# A nanobody against the strands and helices of Pcc1

The surface this nanobody covers on the transcription factor Pcc1, from leotiomyceta, combines beta strands with a neighboring helical face. Strands can offer a partner backbone hydrogen bonds, while helices present mainly side chains, here a mixture of hydrophobic and polar ones.

Target sequence: MAIDASQSDFPCSLVIHVPLLDQRLASIAMRALQVDAELSPLVRREFALVSPGAVNGQTIEGDDGFQDIHKTVLRTQYHATTNRMLRVAVNGFIESLGVVLQVVGELDEDILHSGS

Starting nanobody: ELQLVESGGGLVQAGGSLTVSCAASGRLSDLLQVGWSRQAPGKERELVAGILFGNITLYADSVKGRFTISRDNAKNTLYLQMNSLKPEDTAMYYCAALRDNELGVVDLDKYNYWGQGTQVTVSG

The predicted pose of the binder on its target:
Amino acid sequence: MAIDASQSDFPCSLVIHVPLLDQRLASIAMRALQVDAELSPLVRREFALVSPGAVNGQTIEGDDGFQDIHKTVLRTQYHATTNRMLRVAVNGFIESLGVVLQVVGELDEDILHSGS
Amino acid sequence: ELQLVESGGGLVQAGGSLTVSCAASGRLSDLLQVGWSRQAPGKERELVAGILFGNITLYADSVKGRFTISRDNAKNTLYLQMNSLKPEDTAMYYCAALRDNELGVVDLDKYNYWGQGTQVTVSG
């Protein structure tokens, strides 16, 4: 592999874990958020679906690639050039996530607070 | 009024583990955004970890993979499990909450409620 890990132009990072009810809803949320491709060149974003055990770095036995029904958590990794750009990107993500969760979470409105 | 009280801080050796706790006088489940920040001497307060909308967690770069935020709604308590502690983690750790639904988890100026802090000291 030829990826140059010594290029630290994006030293600021944050990881966000969004637990959903099941793998299908997590996949829907991920695809909806992927449509928002208007990232600054100063920010990089990576999505993955992971199992709840993998949120803390543990690997649950049986989470190999064939049976992904246990991958119910949307993990979003941000890397940015500065903490300011990271905050802007994360705030934008949270706004978009609020919209997505309203649609996905219609069966559980406790997740989406609307008391403005 | 909502009050937040941190506890569990102390002295720990580098590489060690510690859990700090934040007891809330109100129901934690009613809070949309809760989190931990820290401030080392002579430095600005920085975000460590947060929980929003009940279940979404986020972590600062400096603690990812080592710290775990969690909450126990039955006990109205927010936790920060800190593993693989480094001298650089030495700081006053503050619990914070935001009651309204403005975005604020990574923007400390938006948090409405703060605890008094608990000191964590990591010695080499």

All the structures and binding effects described here are computed predictions, with no laboratory measurement behind them. Residues are numbered sequentially along each chain, without an antibody numbering scheme. Every edit is in the binder, and each mutant is made from the running best and compared with it.

## CDR3 along the helical face

The first mutant, V106L, lengthens a CDR3 side chain by one carbon. The valine has no assignable contacts, because the starting design cannot be placed reliably on the target. The edit is predicted to boost binding greatly and is carried forward. L106 rests against target L14, R87 and V90, so its extra reach probably lets it bridge strand and helix.

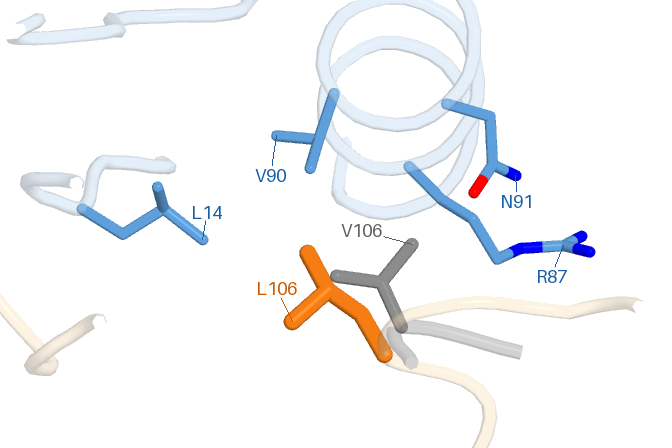
V106L beside target L14, R87, V90 and N91, with the old side chain gray, the new one orange and target residues blue. Here and below, any dashes link polar atoms that lie close in one sampled model; some don't hold up in repeat predictions, and the text doesn't count them.

Next door, V105Y replaces a valine that makes a backbone hydrogen bond to target N91. This mutant ranks far worse than the running best. It has no dependable binding mode, perhaps because a large ring is hard to accommodate where the backbone runs close to the helix.

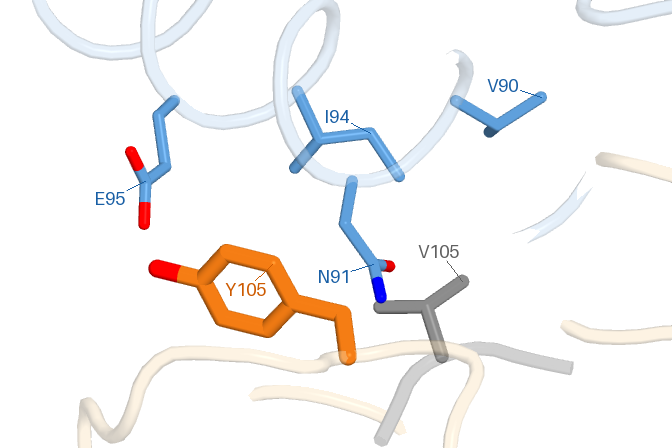
V105Y with target V90, N91, I94 and E95.

## CDR2 at the strand edge, and the CDR3 loop

In CDR2, T57Q changes a threonine whose main chain pairs with that of target H17. The predicted effect is strongly negative. The nanobody's placement becomes uncertain, which suggests that the side chain matters even where the contact runs through the backbone.

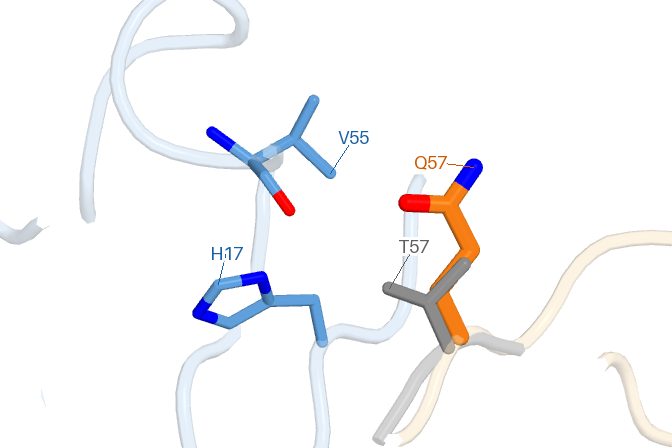
T57Q with target H17 and V55.

F53V trims a CDR2 aromatic ring that lies against target I94, on the helix. The edit is expected to hurt. Valine keeps no consistent contact and is presumably too short to reach; binder N55 also loses its packing against target P19.

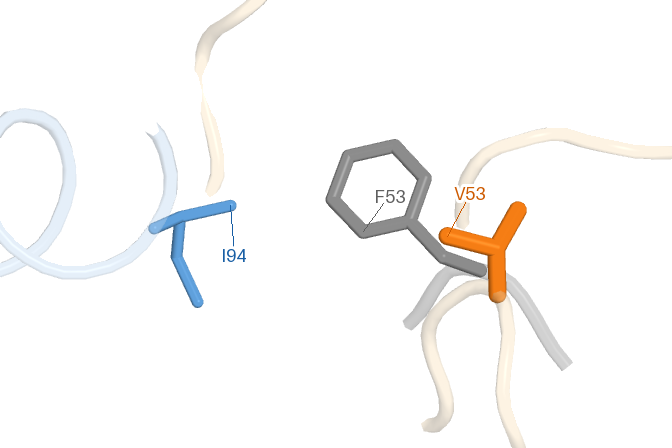
F53V next to target I94.

Back in CDR3, V105H puts an imidazole at the position whose backbone bonds to target N91. It is predicted to diminish binding. The histidine only grazes target E95, and binder L106 trades target L14 for I94. Since both rings tried here do poorly, a compact aliphatic residue probably seats the loop better.

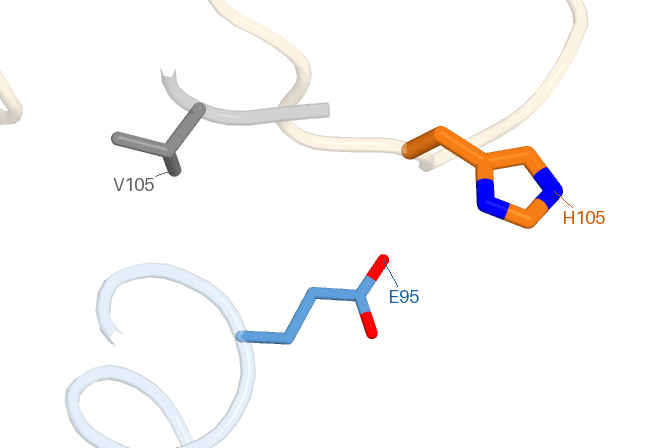
V105H near target E95, with the old binder overlaid on the new pose.

L106Y exchanges the leucine lying among target L14, R87 and V90 for an aromatic residue. This is predicted to destabilize the complex severely, and no reliable arrangement emerges. The site seems selective for size and shape, with valine too short and tyrosine too bulky or polar.

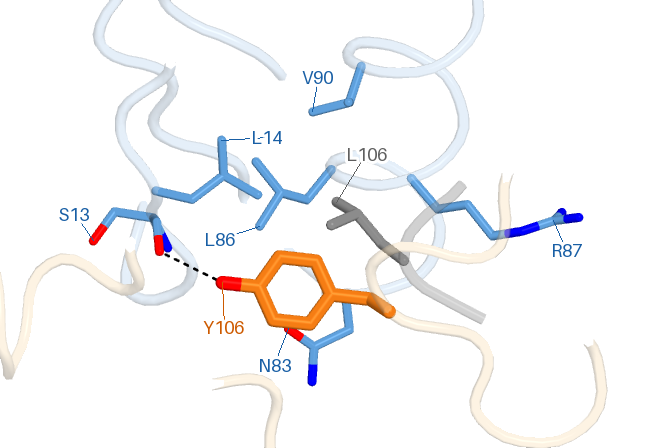
L106Y among target S13, L14, N83, L86, R87 and V90.

G104V adds a branched side chain to a CDR3 glycine that just brushes target N91. The mutant ranks far worse and cannot be positioned with confidence. Branching so near the backbone may crowd the helix or disfavor the turn that the loop needs.

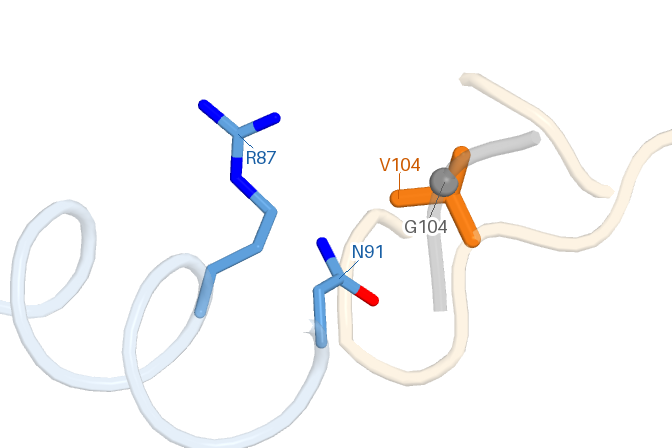
G104V overlaid on the earlier design's pose, with target R87 and N91.

T57M returns to the CDR2 residue paired with target H17. Predicted binding is essentially unchanged, and the running best keeps threonine. Methionine preserves the backbone pairing, while binder I56 gains packing on target I94 and binder L58 on target L14. Length alone therefore cannot explain the glutamine result.

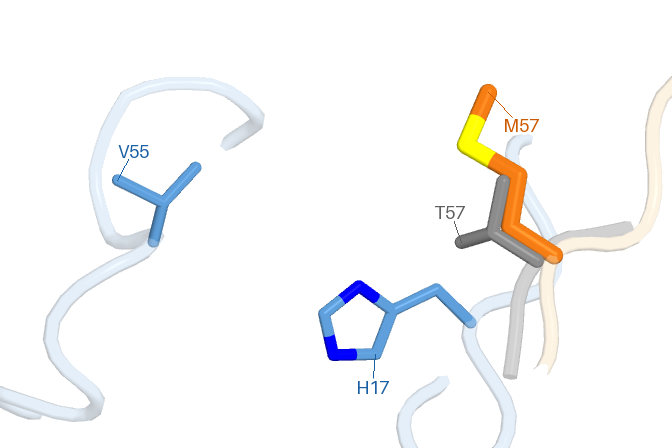
T57M with target H17 and V55.

I56R places a long, positively charged side chain where a CDR2 isoleucine leans on target V18. The edit is expected to hurt badly. No trustworthy pose remains, plausibly because the charge would have to shed water against a hydrophobic surface.

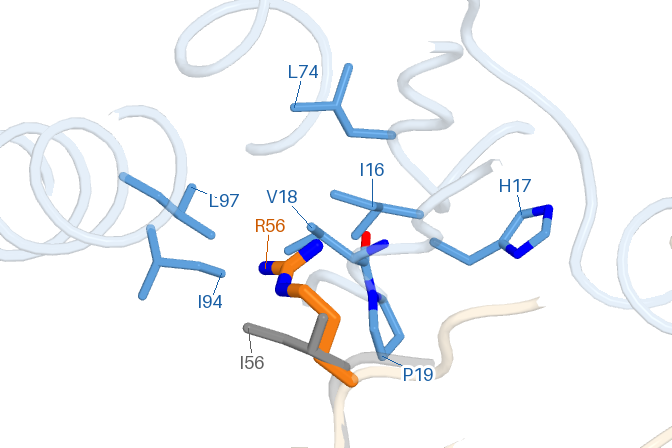
I56R overlaid on the earlier design's pose, with target residues including I16, V18, I94 and L97.

N55G removes the CDR2 side chain that sits against target P19. The predicted effect is negative. Glycine makes only glancing contact with target H17 and P19, so the cost may come from lost packing, a more flexible loop, or both.

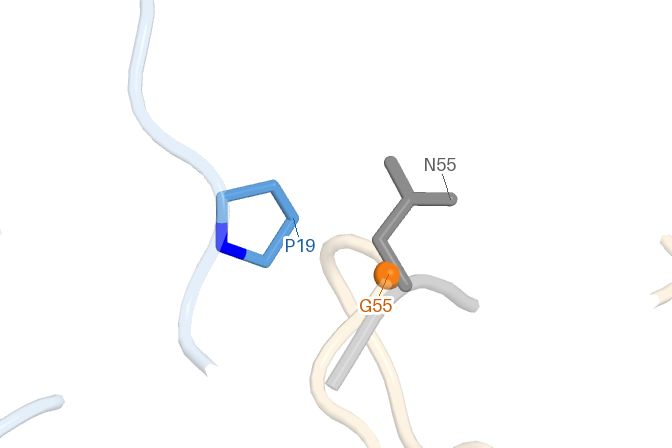
N55G beside target P19.

T57S takes a methyl group from the threonine opposite target H17. This mutant ranks worse, although the backbone pairing survives and binder I56 picks up target L97. Threonine's preference for extended strands may contribute, but the contacts do not explain why methionine is tolerated when serine and glutamine are not.

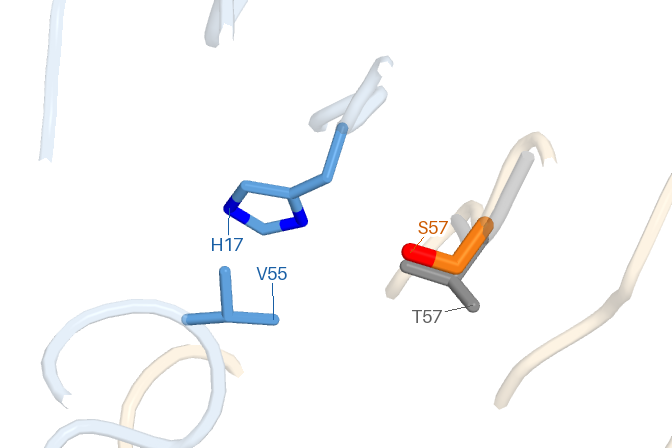
T57S with target H17 and V55.

G104L puts leucine at the CDR3 glycine that skims target N91. It is predicted to diminish binding, though less severely than valine does. Leucine also only skims N91, so its bulk adds no real packing. Its branch lies farther from the backbone, which may account for the smaller penalty.

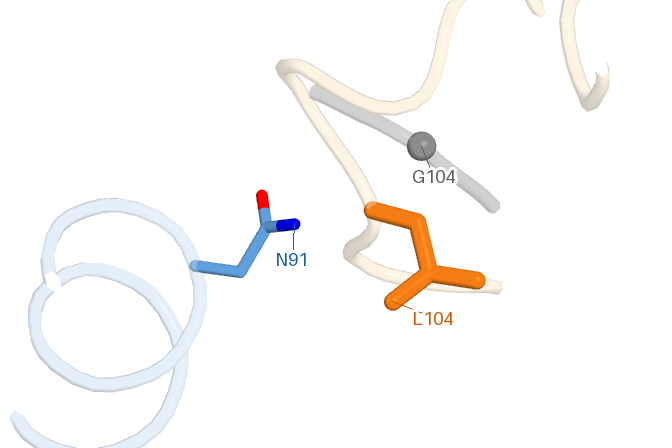
G104L beside target N91.

I56D introduces a short acidic residue in place of the CDR2 isoleucine against target V18. The complex is predicted to be greatly destabilized, and its geometry becomes uncertain. With both charges faring so poorly, the likely requirement here is a hydrophobic side chain.

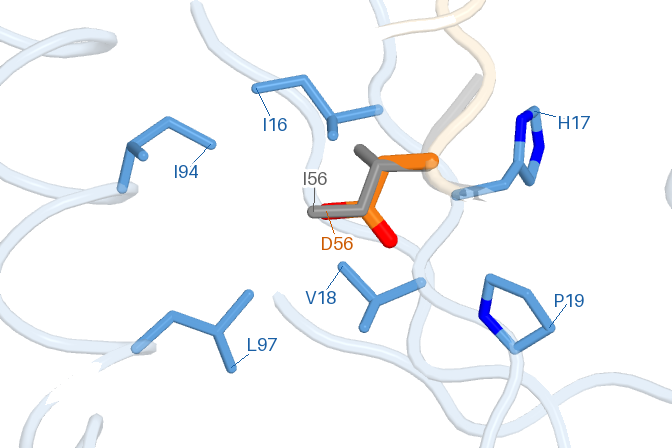
I56D overlaid on the earlier design's pose, with target residues including I16, V18, I94 and L97.

## CDR3 around target N91 and E95

L103R changes a CDR3 leucine that has no persistent contact with the target. The edit is predicted to stabilize the complex, and it joins V106L in the running best. R103 makes a backbone hydrogen bond to target N91, lies along target E95 and forms a salt bridge with it. Arginine probably suits the spot because its long stem can pack while its tip meets the carboxylate.

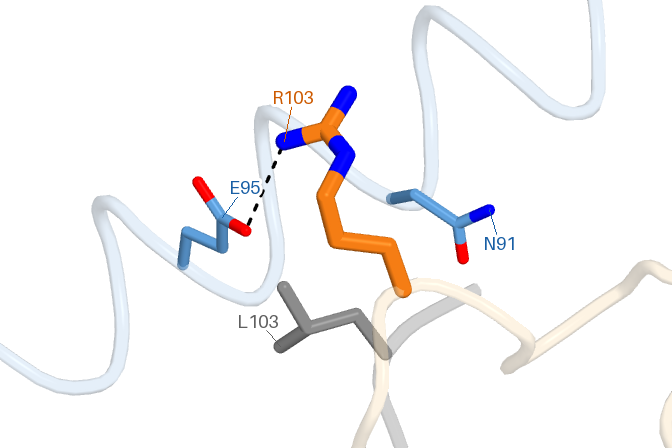
L103R with target N91 and E95, the old binder overlaid on the new pose.

E102V+G104A alters both neighbors of that arginine: a glutamate without a steady partner, and the glycine that brushes target N91. The pair is predicted to boost binding greatly, and both edits are carried forward. V102 settles against target I94 and E95, while A104 still only grazes N91. Elsewhere, binder F53 gains target G98, binder I56 gains target L97, and binder L106 adds a backbone hydrogen bond to N91.

Removing an acid near target E95 may relieve repulsion, and alanine may steady the loop without the bulk of valine or leucine. Neither edit is tested alone, so neither can take the credit.

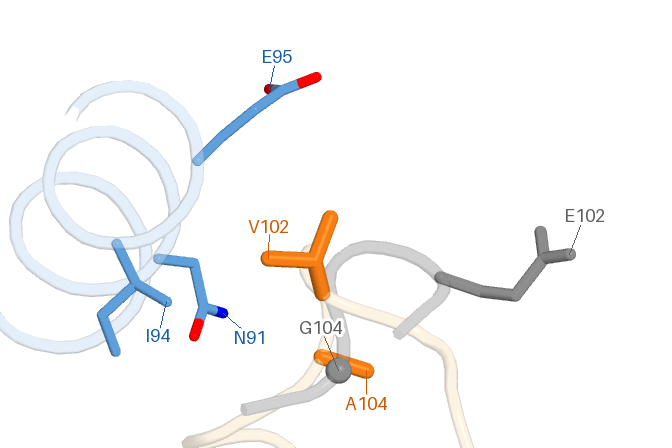
E102V+G104A with target N91, I94 and E95, the old binder overlaid on the new pose.

## Both loops where strand meets helix

L58I+A104G reshapes a CDR2 leucine lying on target L14 and I16, and restores glycine where alanine brushes target N91. The combination is expected to hurt. I58 keeps the same partners, but G104 has no lasting contact, and binder F53, I56 and V102 lose target G98, L97 and I94, respectively. Those contacts arrived with E102V+G104A, which hints that alanine supports them, although L58I could also be responsible.

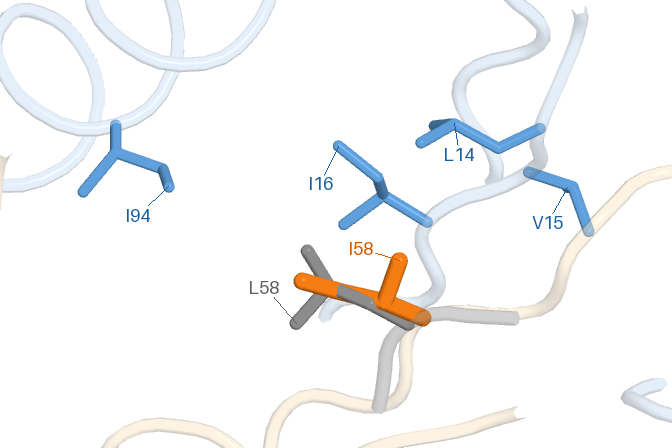
L58I with target L14, V15, I16 and I94.

L58F replaces the same leucine, on target L14 and I16, with an aromatic ring. The mutant ranks worse. Phenylalanine retains both partners, but binder V102 comes away from target I94, so the larger residue may shift how the two loops sit together.

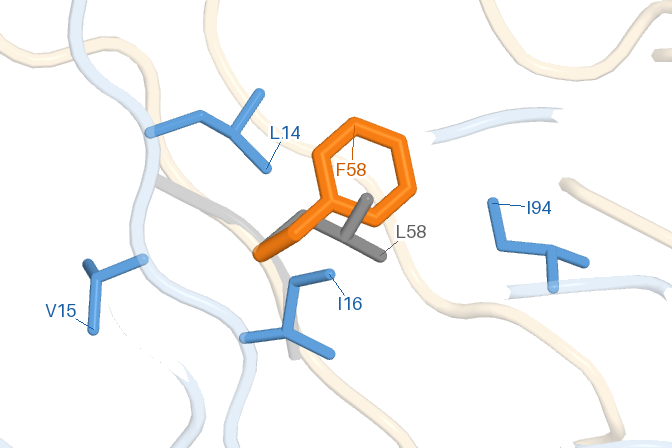
L58F with target L14, V15, I16 and I94.

L52Y enlarges a CDR2 leucine that rests on target I94. The predicted effect is strongly negative. Tyrosine still reaches I94, but binder V102 no longer does. Crowding around that shared partner is plausible, though the contacts alone do not explain so large a drop.

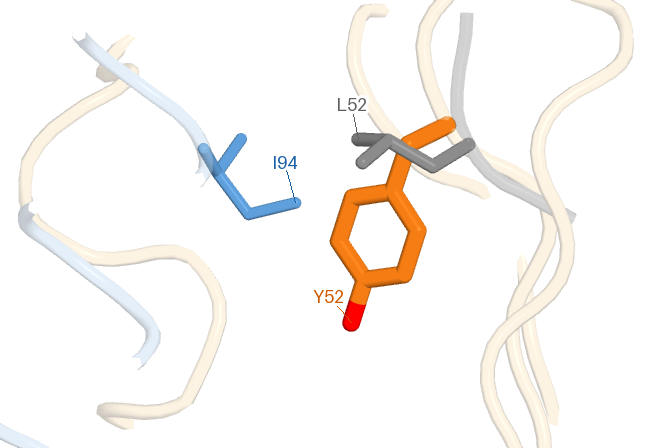
L52Y beside target I94.

R103T shortens and neutralizes the CDR3 arginine that engages target E95 and bonds through its backbone to target N91. It is predicted to diminish binding. Threonine keeps the backbone bond but loses both the packing and the salt bridge with E95, which suggests that the arginine side chain itself contributes.

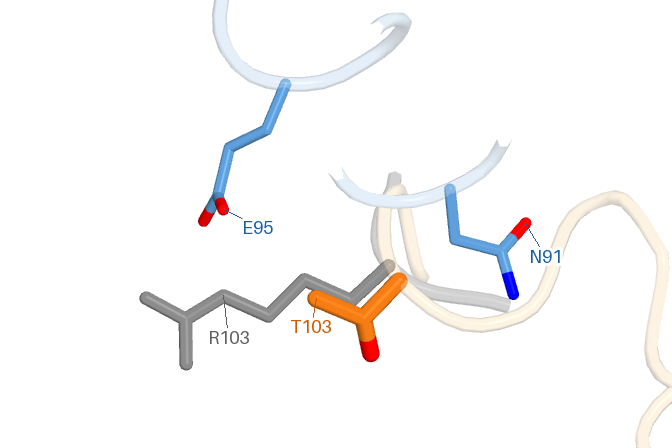
R103T with target N91 and E95.

## The interface as a whole

The best design overall is V106L+L103R+E102V+G104A, which ranks far better than the start and has a confidently predicted interface.

Final sequence: ELQLVESGGGLVQAGGSLTVSCAASGRLSDLLQVGWSRQAPGKERELVAGILFGNITLYADSVKGRFTISRDNAKNTLYLQMNSLKPEDTAMYYCAALRDNVRAVLDLDKYNYWGQGTQVTVSG

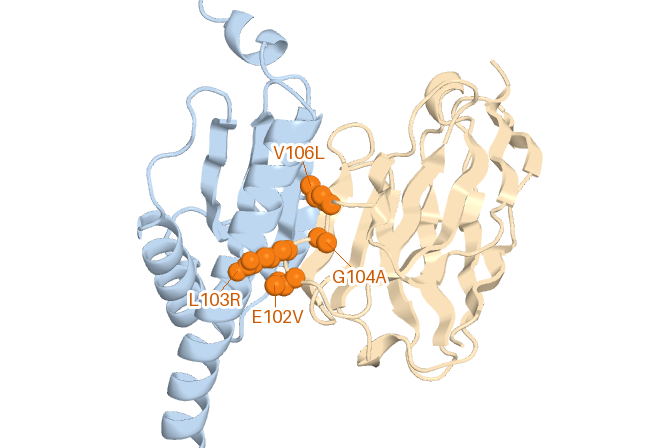
The whole final complex, with the target pale blue, the binder pale orange and side chains that differ from the start as orange spheres.

The predictions favor a binder that pairs with the target's strand edge while covering the adjacent helix. Binder T57, Y59 and framework D61 form main-chain hydrogen bonds with target H17, V15 and S13, respectively, and D61 and framework K64 also bond to target Q77. Of these binder positions only 57 is varied, and there threonine or methionine is preferred to serine or glutamine.

Beside that pairing, the models favor closely fitted, mostly hydrophobic side chains. In CDR2 these are L52 and F53 on target I94, I56 on target V18 and L97, and L58 on target L14 and I16, with N55 against target P19. In CDR3 they favor a leucine at 106 spanning strand and helix, a compact valine at 105, and valine at 102 together with alanine at 104. The backbone of this loop bonds to target N91, while binder R103 meets target E95 and the unvaried binder D107 meets target R87.

The predictions argue against charge at binder position 56, aromatic rings at 52, 58, 105 or 106, branched bulk at 104, and shortened side chains at 53, 55 or 103.